Interviewer: A lysine on a helix of our target, a PIN domain nuclease from Spirochaetales, sits among loops from both chains of an antibody Fv. I'll call the antibody's heavy and light chains HC and LC, numbering each chain sequentially.

The target is: MKPIYLLDTNIISEPSKPMPNKNVVNKILANIEHSCISSVVWAEILSGTKSLPEGKRKDYLFDYAINQIQKFFAILPFDDFAASVYSDMFSRLKQKGKLPAKMDLLIASTAISNNLILVTRNTRDFKDIKQVANLIIENWFEE

The starting antibody is: VH: DVQLQESGPGLVKPSQSLSLTCTVTGYSITSKGTWNWIRQFPGNELEWMGYISNEGYTKYNPSLKSRISITRDTSKNQFFLQLNPVTTEDTATYYCARFAYSGGDRAYWGQGTLVTVSA VL: DIKMTQSPSLMSASPGEKVTMTCSASSSVWFFYWYQQKPRSSPKPWIYLISKLESGVPARFSGSGSGTSYSLTISSMEAEDAATYYCQQDQESPYTFGAGTKLEIK

Modelled complex:
Amino acid sequence: MKPIYLLDTNIISEPSKPMPNKNVVNKILANIEHSCISSVVWAEILSGTKSLPEGKRKDYLFDYAINQIQKFFAILPFDDFAASVYSDMFSRLKQKGKLPAKMDLLIASTAISNNLILVTRNTRDFKDIKQVANLIIENWFEE
Amino acid sequence: DVQLQESGPGLVKPSQSLSLTCTVTGYSITSKGTWNWIRQFPGNELEWMGYISNEGYTKYNPSLKSRISITRDTSKNQFFLQLNPVTTEDTATYYCARFAYSGGDRAYWGQGTLVTVSA
Amino acid sequence: DIKMTQSPSLMSASPGEKVTMTCSASSSVWFFYWYQQKPRSSPKPWIYLISKLESGVPARFSGSGSGTSYSLTISSMEAEDAATYYCQQDQESPYTFGAGTKLEIK
């Protein structure tokens, strides 16, 4: 299947929450064959889970990452084309004094280089990136 | 093109250890997915026993408590079930299975191997 | 543990008949599956994520459900559909199966 959507951490993690947003879960399930995550998002998920205290919550979230996220979603590498996109955006945003968090720039670069729609709750974190690049964003928390 | 094959003794005495091997061909067990053991009792009830992940993380059914161990040998592309001690209630057909669905992947089950626990 | 309860345990249908069987979960799941099993064979993945057909599954099969109630439907029964069908969840460990619905051809 050709991917369409690149899911940010706050989107892909929503089904693991005690009271998940139903619209987000429904959209993930409806689009699961066309959705992927970046290796940066994967690193955030694993590092966040591995940093939790030992207990049932850590066990549950690690099982979710291994048995659901990795099971259903391709994990896209940060490759040399994404690095070129990153470097162009970095230089333009630095010149404007508008550098975002590096993790957000890496995620956006992956979406742009693969011609994917970035799905995130935090659309404001990417507003300056949209000024220098053609980044299409959706927020599945909104209908 | 992914194939899983269970092997091991078909007969085990009570209080002894059950050891099974799943030999995987066509895909590396260190690539993504979970590598599962499932058993089916004579009344056809299915029970998920546990998995080992591509990274070596294990998860077990609490009903098997400390009796179960799932391990792997990545150099032979095999993973193993050990259940110790066994009783006659552990008589079942044992399946190994891979669960994965991304990137053209599919769930695959082995043929199953019958294990009888009898004195 | 999430308990999966299938109904009916046994049913039969004539060729061409619409068949519906149900699976009830003790809490809400969306990582939900159906398996088909014929005698002397391993369970075969059939429907994943409630409603998505595995490759090679005939289009006459469909899955539906939400919350705690799930169904497998065959729009027009064929002789080859006679089998035992199991529901399963892997949302929370331990992963659990229903007891099965045995479907026979009349």

What surrounds that lysine?

Designer: It is Lys71. HC Tyr101 and Ser102 hydrogen-bond to its backbone through their own, LC Tyr33 also hydrogen-bonds to it, and LC Asp90 forms a salt bridge. Every structure and outcome here is a computed prediction, with nothing measured at the bench.

Interviewer: HC Tyr57 rests against the target's Phe62. What does Y57G do?

Designer: The calculation disfavors it. Glycine keeps no stable contact, so losing the aromatic packing is the likely cost.

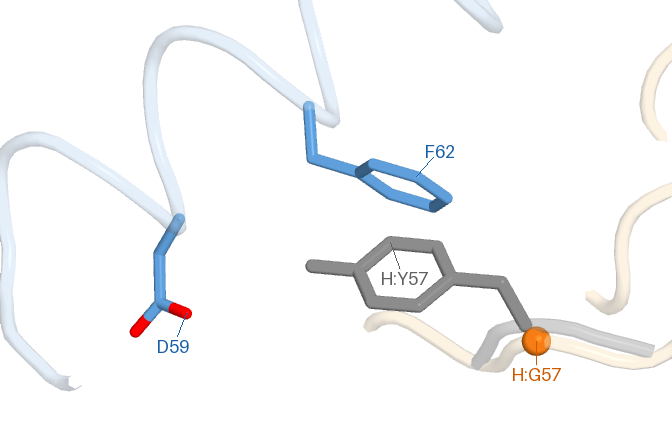
HC Y57G near target Asp59 and Phe62, with the old side chain gray, the new orange and target residues blue. These views use one predicted model apiece and draw its polar contacts as dashes; the description keeps to bonds found in a majority of the models.

Interviewer: LC Leu49 touches the target's Ile32 and Phe72. How about L49F?

Designer: That is expected to hurt. The ring reaches Leu29 and keeps Ile32 but leaves Phe72, and neighboring LC Tyr48 loses its hydrogen bond to Glu33. Despite new HC contacts, phenylalanine seems to fit this hydrophobic patch less well.

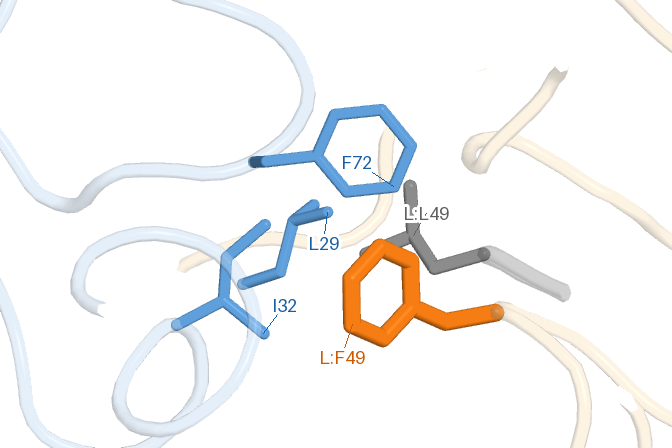
LC L49F with target Leu29, Ile32 and Phe72.

Interviewer: Suppose that leucine changes along with HC Thr34, which hydrogen-bonds to the target's Asn67: HC T34I/LC L49G.

Designer: This mutant is strongly disfavored by the calculation, and no reliable complex emerges. Isoleucine lacks the hydroxyl and glycine strips away the hydrophobic side chain, so either could be responsible.

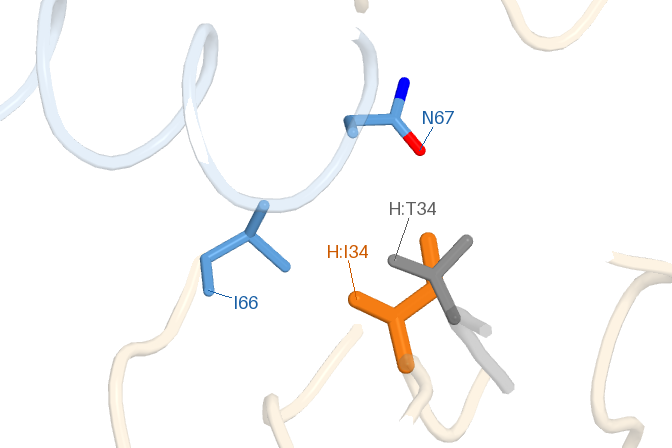
HC T34I with target Ile66 and Asn67.

Interviewer: HC Ser53 grazes the target's Ile66, while LC Tyr33 bonds to Lys71 and packs against Phe72. What about HC S53G/LC Y33I?

Designer: The prediction hardly moves, so we keep the starting design. Glycine still grazes Ile66, and isoleucine makes no lasting contact. HC Tyr57 gains a hydrogen bond to Asp59's backbone, but the contacts don't fully explain why the losses are tolerated.

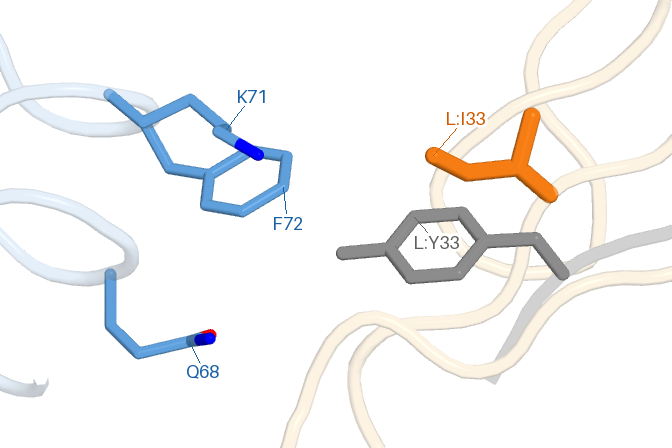
LC Y33I with target Gln68, Lys71 and Phe72.

Interviewer: LC Tyr48, in the framework, hydrogen-bonds to the target's Glu33, and LC Tyr95 to Asp63 and Asn67. And LC Y48W/Y95S?

Designer: It comes out about level and isn't kept. Tryptophan lies against Glu33 and Phe72, while serine loses touch with the target. Added packing may offset the lost hydrogen bonds.

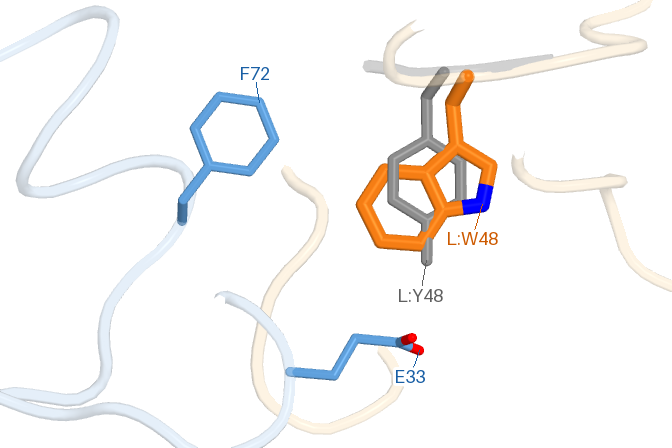
LC Y48W with target Glu33 and Phe72.

Interviewer: Back to LC Tyr33, beside Lys71 and Phe72. What happens with Y33R alone?

Designer: It is expected to hurt badly, and the antibody has no dependable placement. Since the mutant carrying isoleucine here held level, I suspect the positive charge next to Lys71 matters more than losing the ring.

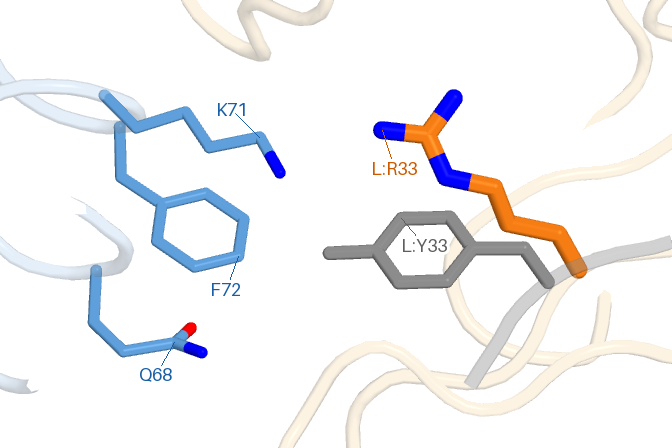
LC Y33R with target Gln68, Lys71 and Phe72.

Interviewer: LC Y48Q/L49F replaces both the tyrosine bonded to Glu33 and the leucine on Ile32 and Phe72. How does it fare?

Designer: The calculation disfavors it heavily, leaving the binding geometry uncertain. L49F alone cost less, so removing the adjacent aromatic ring probably compounds the damage.

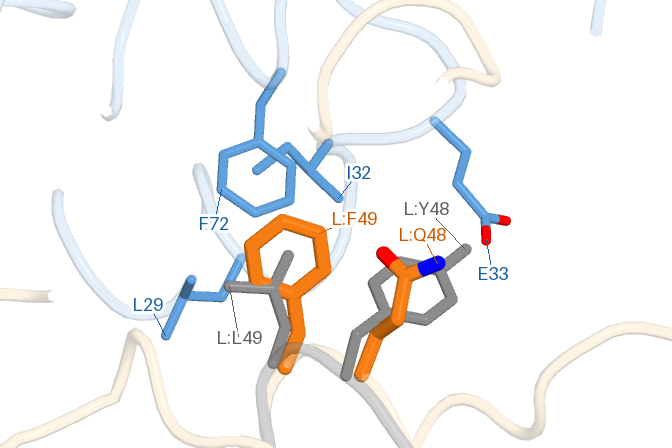
LC Y48Q/L49F laid onto the earlier design's pose, with target Leu29, Ile32, Glu33 and Phe72.

Interviewer: HC Ala100 only brushes Lys71. HC Ser102 holds that residue's backbone and touches Phe72 and Phe73. What of HC A100L/S102A?

Designer: This is favored by the calculation and becomes the best design so far. Leucine packs against Lys71, plausibly along its hydrocarbon stem. Alanine preserves serine's contacts, which need no hydroxyl, and LC Lys52 gains a salt bridge to Glu33. I can't divide the credit between the swaps.

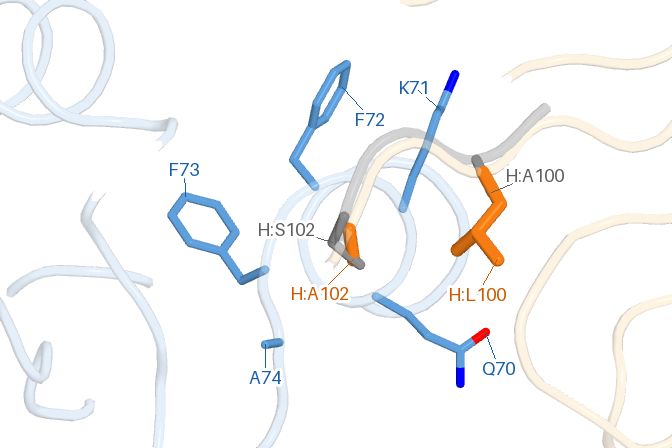
HC A100L/S102A with target Gln70, Lys71, Phe72, Phe73 and Ala74.

Interviewer: On that new base, HC Gly33 bonds through its backbone to the target's Gln70, and LC Asp90 engages Asn67, Gln68 and Lys71. What about HC G33Y/LC D90S?

Designer: A large loss is predicted, with no trustworthy pose. Serine removes the charge that pairs with Lys71, and tyrosine may crowd the glycine's space. Either might be enough.

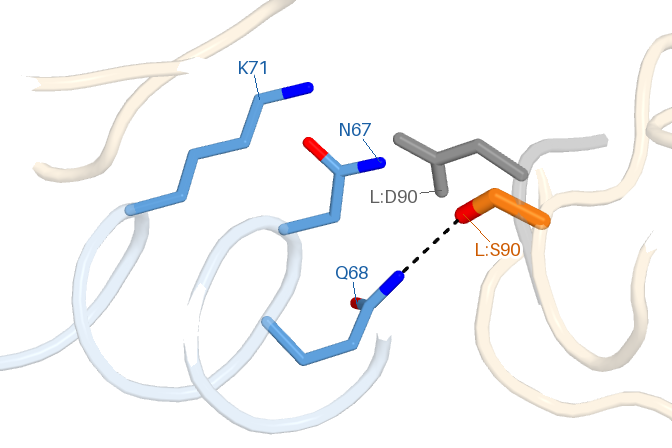
LC D90S with target Asn67, Gln68 and Lys71.

Interviewer: HC Lys32 leans on the target's Gln70. Does K32S matter?

Designer: The calculation is essentially indifferent, so lysine stays. Serine also touches Gln70, suggesting that neither length nor charge is needed here.

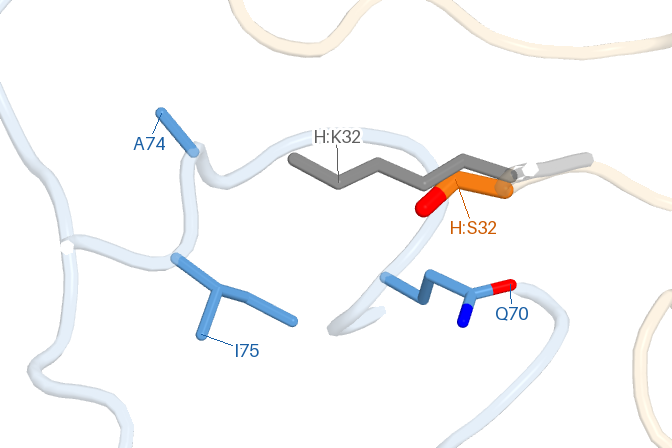
HC K32S with target Gln70, Ala74 and Ile75.

Interviewer: HC Tyr51 hydrogen-bonds to the target's Asp63 and packs against Ile66. What does Y51W bring?

Designer: It is expected to help, and joins A100L/S102A in the best design so far. Tryptophan keeps Ile66 but gives up the Asp63 bond. HC Tyr57 now bonds to Lys50, LC Leu49 reaches Leu29, and LC Lys52 trades its salt bridge for Leu29's backbone. The larger ring may cover Ile66 better and reseat the antibody.

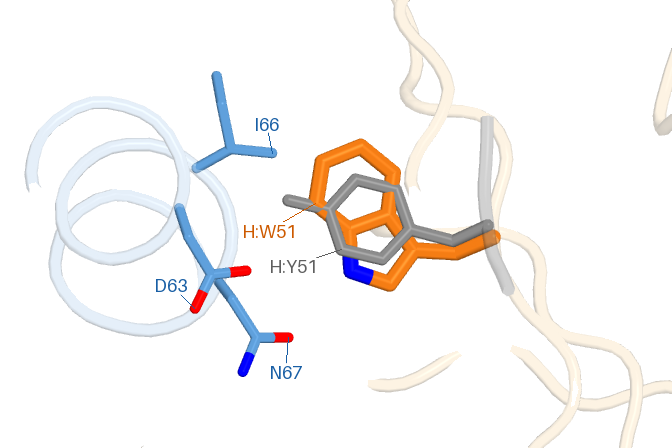
HC Y51W with target Asp63, Ile66 and Asn67.

Interviewer: Now HC K32Q/LC L49N, changing the lysine on Gln70 and the leucine on Leu29, Ile32 and Phe72?

Designer: The calculation strongly disfavors it. Glutamine adds hydrogen bonds to the backbone of Gln70 and Phe73, but asparagine retains only Phe72. A polar group on the hydrophobic patch is the likelier culprit, though this mutant doesn't isolate it.

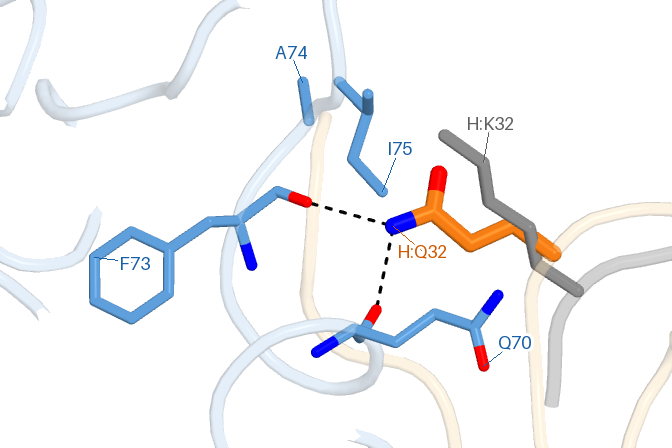
HC K32Q with target Gln70, Phe73, Ala74 and Ile75.

Interviewer: LC Lys52 bonds to Leu29's backbone and touches Ile32, and LC Tyr33 still meets Lys71 and Phe72. How does LC Y33H/K52R compare?

Designer: It is expected to hurt. Arginine keeps the backbone bond and forms a salt bridge with Glu33, but leaves Ile32. Histidine only skims Phe72, LC Tyr48 loses Glu33 and LC Leu49 loses Leu29. The new charge pair apparently doesn't repay those losses.

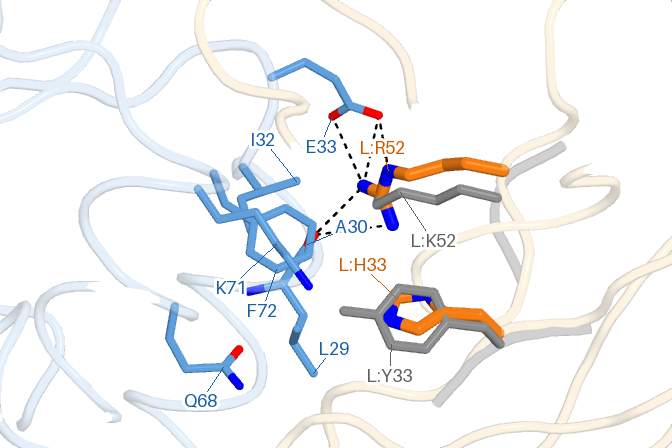
LC Y33H/K52R with target Leu29, Ala30, Ile32, Glu33, Gln68, Lys71 and Phe72.

Interviewer: What if HC Lys32, still against Gln70, loses its side chain in K32G?

Designer: No real change is predicted, and the swap isn't carried forward. Glycine makes no persistent contact, while HC Tyr57 picks up Ile66. As with serine, the lysine appears dispensable.

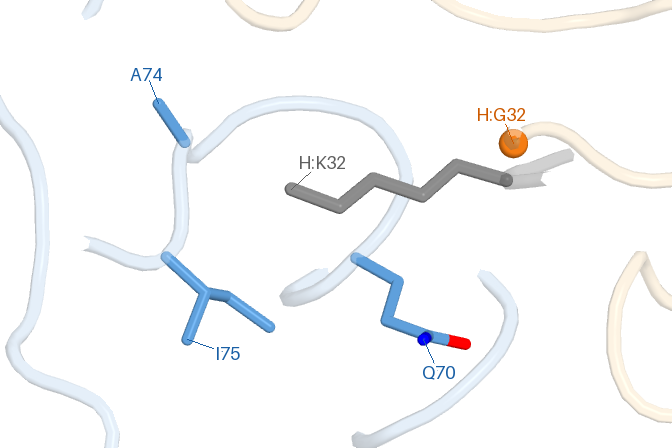
HC K32G with target Gln70, Ala74 and Ile75.

Interviewer: HC Lys59 touches the target's Asp63, and LC Phe31 sits against Tyr64, Gln68 and Phe72. What about HC K59L/LC F31Y?

Designer: That pair is disfavored by the calculation. Leucine contacts Asp59 and Asp63, while tyrosine loses Tyr64. Removing a positive charge beside those acids could cost something, as could the added hydroxyl. New HC bonds to Gln70 don't seem to compensate.

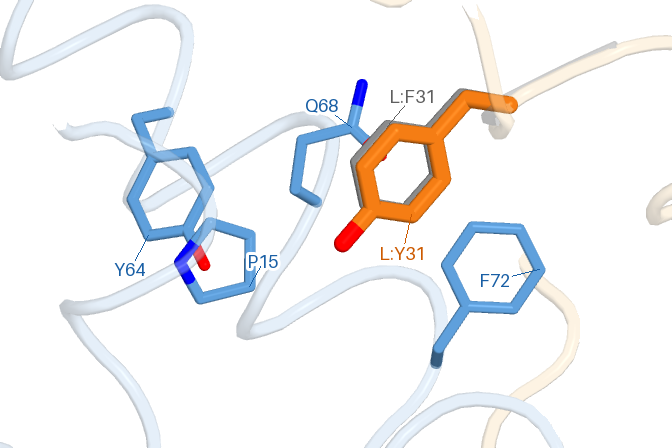
LC F31Y with target Pro15, Tyr64, Gln68 and Phe72.

Interviewer: HC Leu100 packs against Lys71. What does L100E do?

Designer: The swap is expected to hurt. Glutamate still touches Lys71 but forms no salt bridge, and LC Asp90 loses its backbone bond to Asn67. With Asp90 already paired to that lysine, another acid may be partly buried without a partner.

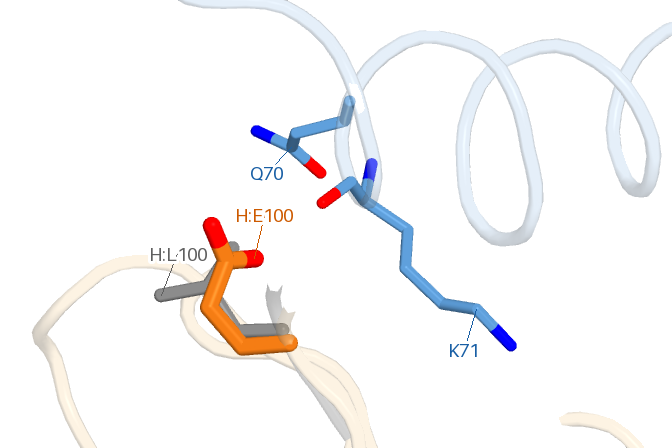
HC L100E with target Gln70 and Lys71.

Interviewer: Which design comes out best overall?

Designer: The one carrying HC Y51W/A100L/S102A. It is strongly favored over the start by the calculation, and its interface is modelled with confidence.

Its sequence is: VH: DVQLQESGPGLVKPSQSLSLTCTVTGYSITSKGTWNWIRQFPGNELEWMGWISNEGYTKYNPSLKSRISITRDTSKNQFFLQLNPVTTEDTATYYCARFLYAGGDRAYWGQGTLVTVSA VL: DIKMTQSPSLMSASPGEKVTMTCSASSSVWFFYWYQQKPRSSPKPWIYLISKLESGVPARFSGSGSGTSYSLTISSMEAEDAATYYCQQDQESPYTFGAGTKLEIK

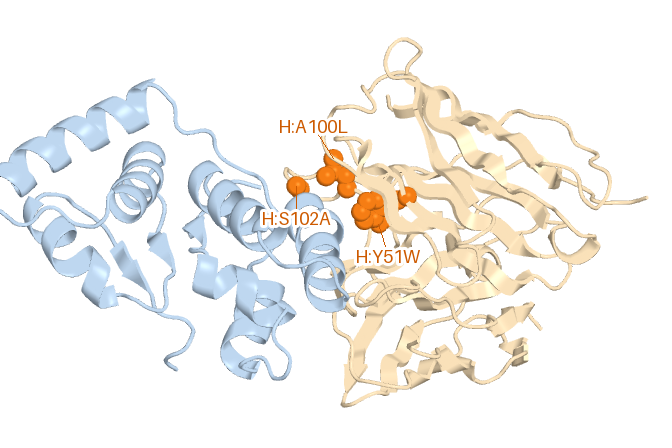
The whole final complex, with the target pale blue, the antibody pale orange and side chains that differ from the start as orange spheres.

Interviewer: So what does this target want from a binder?

Designer: The predictions favor enclosing its Lys71 and Phe72, with backbone hydrogen bonds from HC Tyr101 and Ala102, leucine at HC 100 and the acid at LC Asp90, though that acid never changes alone. They favor aromatics on the target's helix: HC Trp51 on Ile66, HC Tyr57 on Phe62 and LC Phe31 by Tyr64. The patch around Leu29 and Ile32 suits LC Leu49, with LC Trp30 covering Leu29 and an aromatic at LC 48 alongside. HC 32 is permissive.

They argue against arginine at LC 33, glutamate at HC 100, glycine at HC 57 and phenylalanine at LC 49. Glycine and asparagine at LC 49 also look unwise, on evidence from paired swaps only. Here, a new hydrogen bond or salt bridge is not expected to help if it comes at the expense of hydrophobic fit.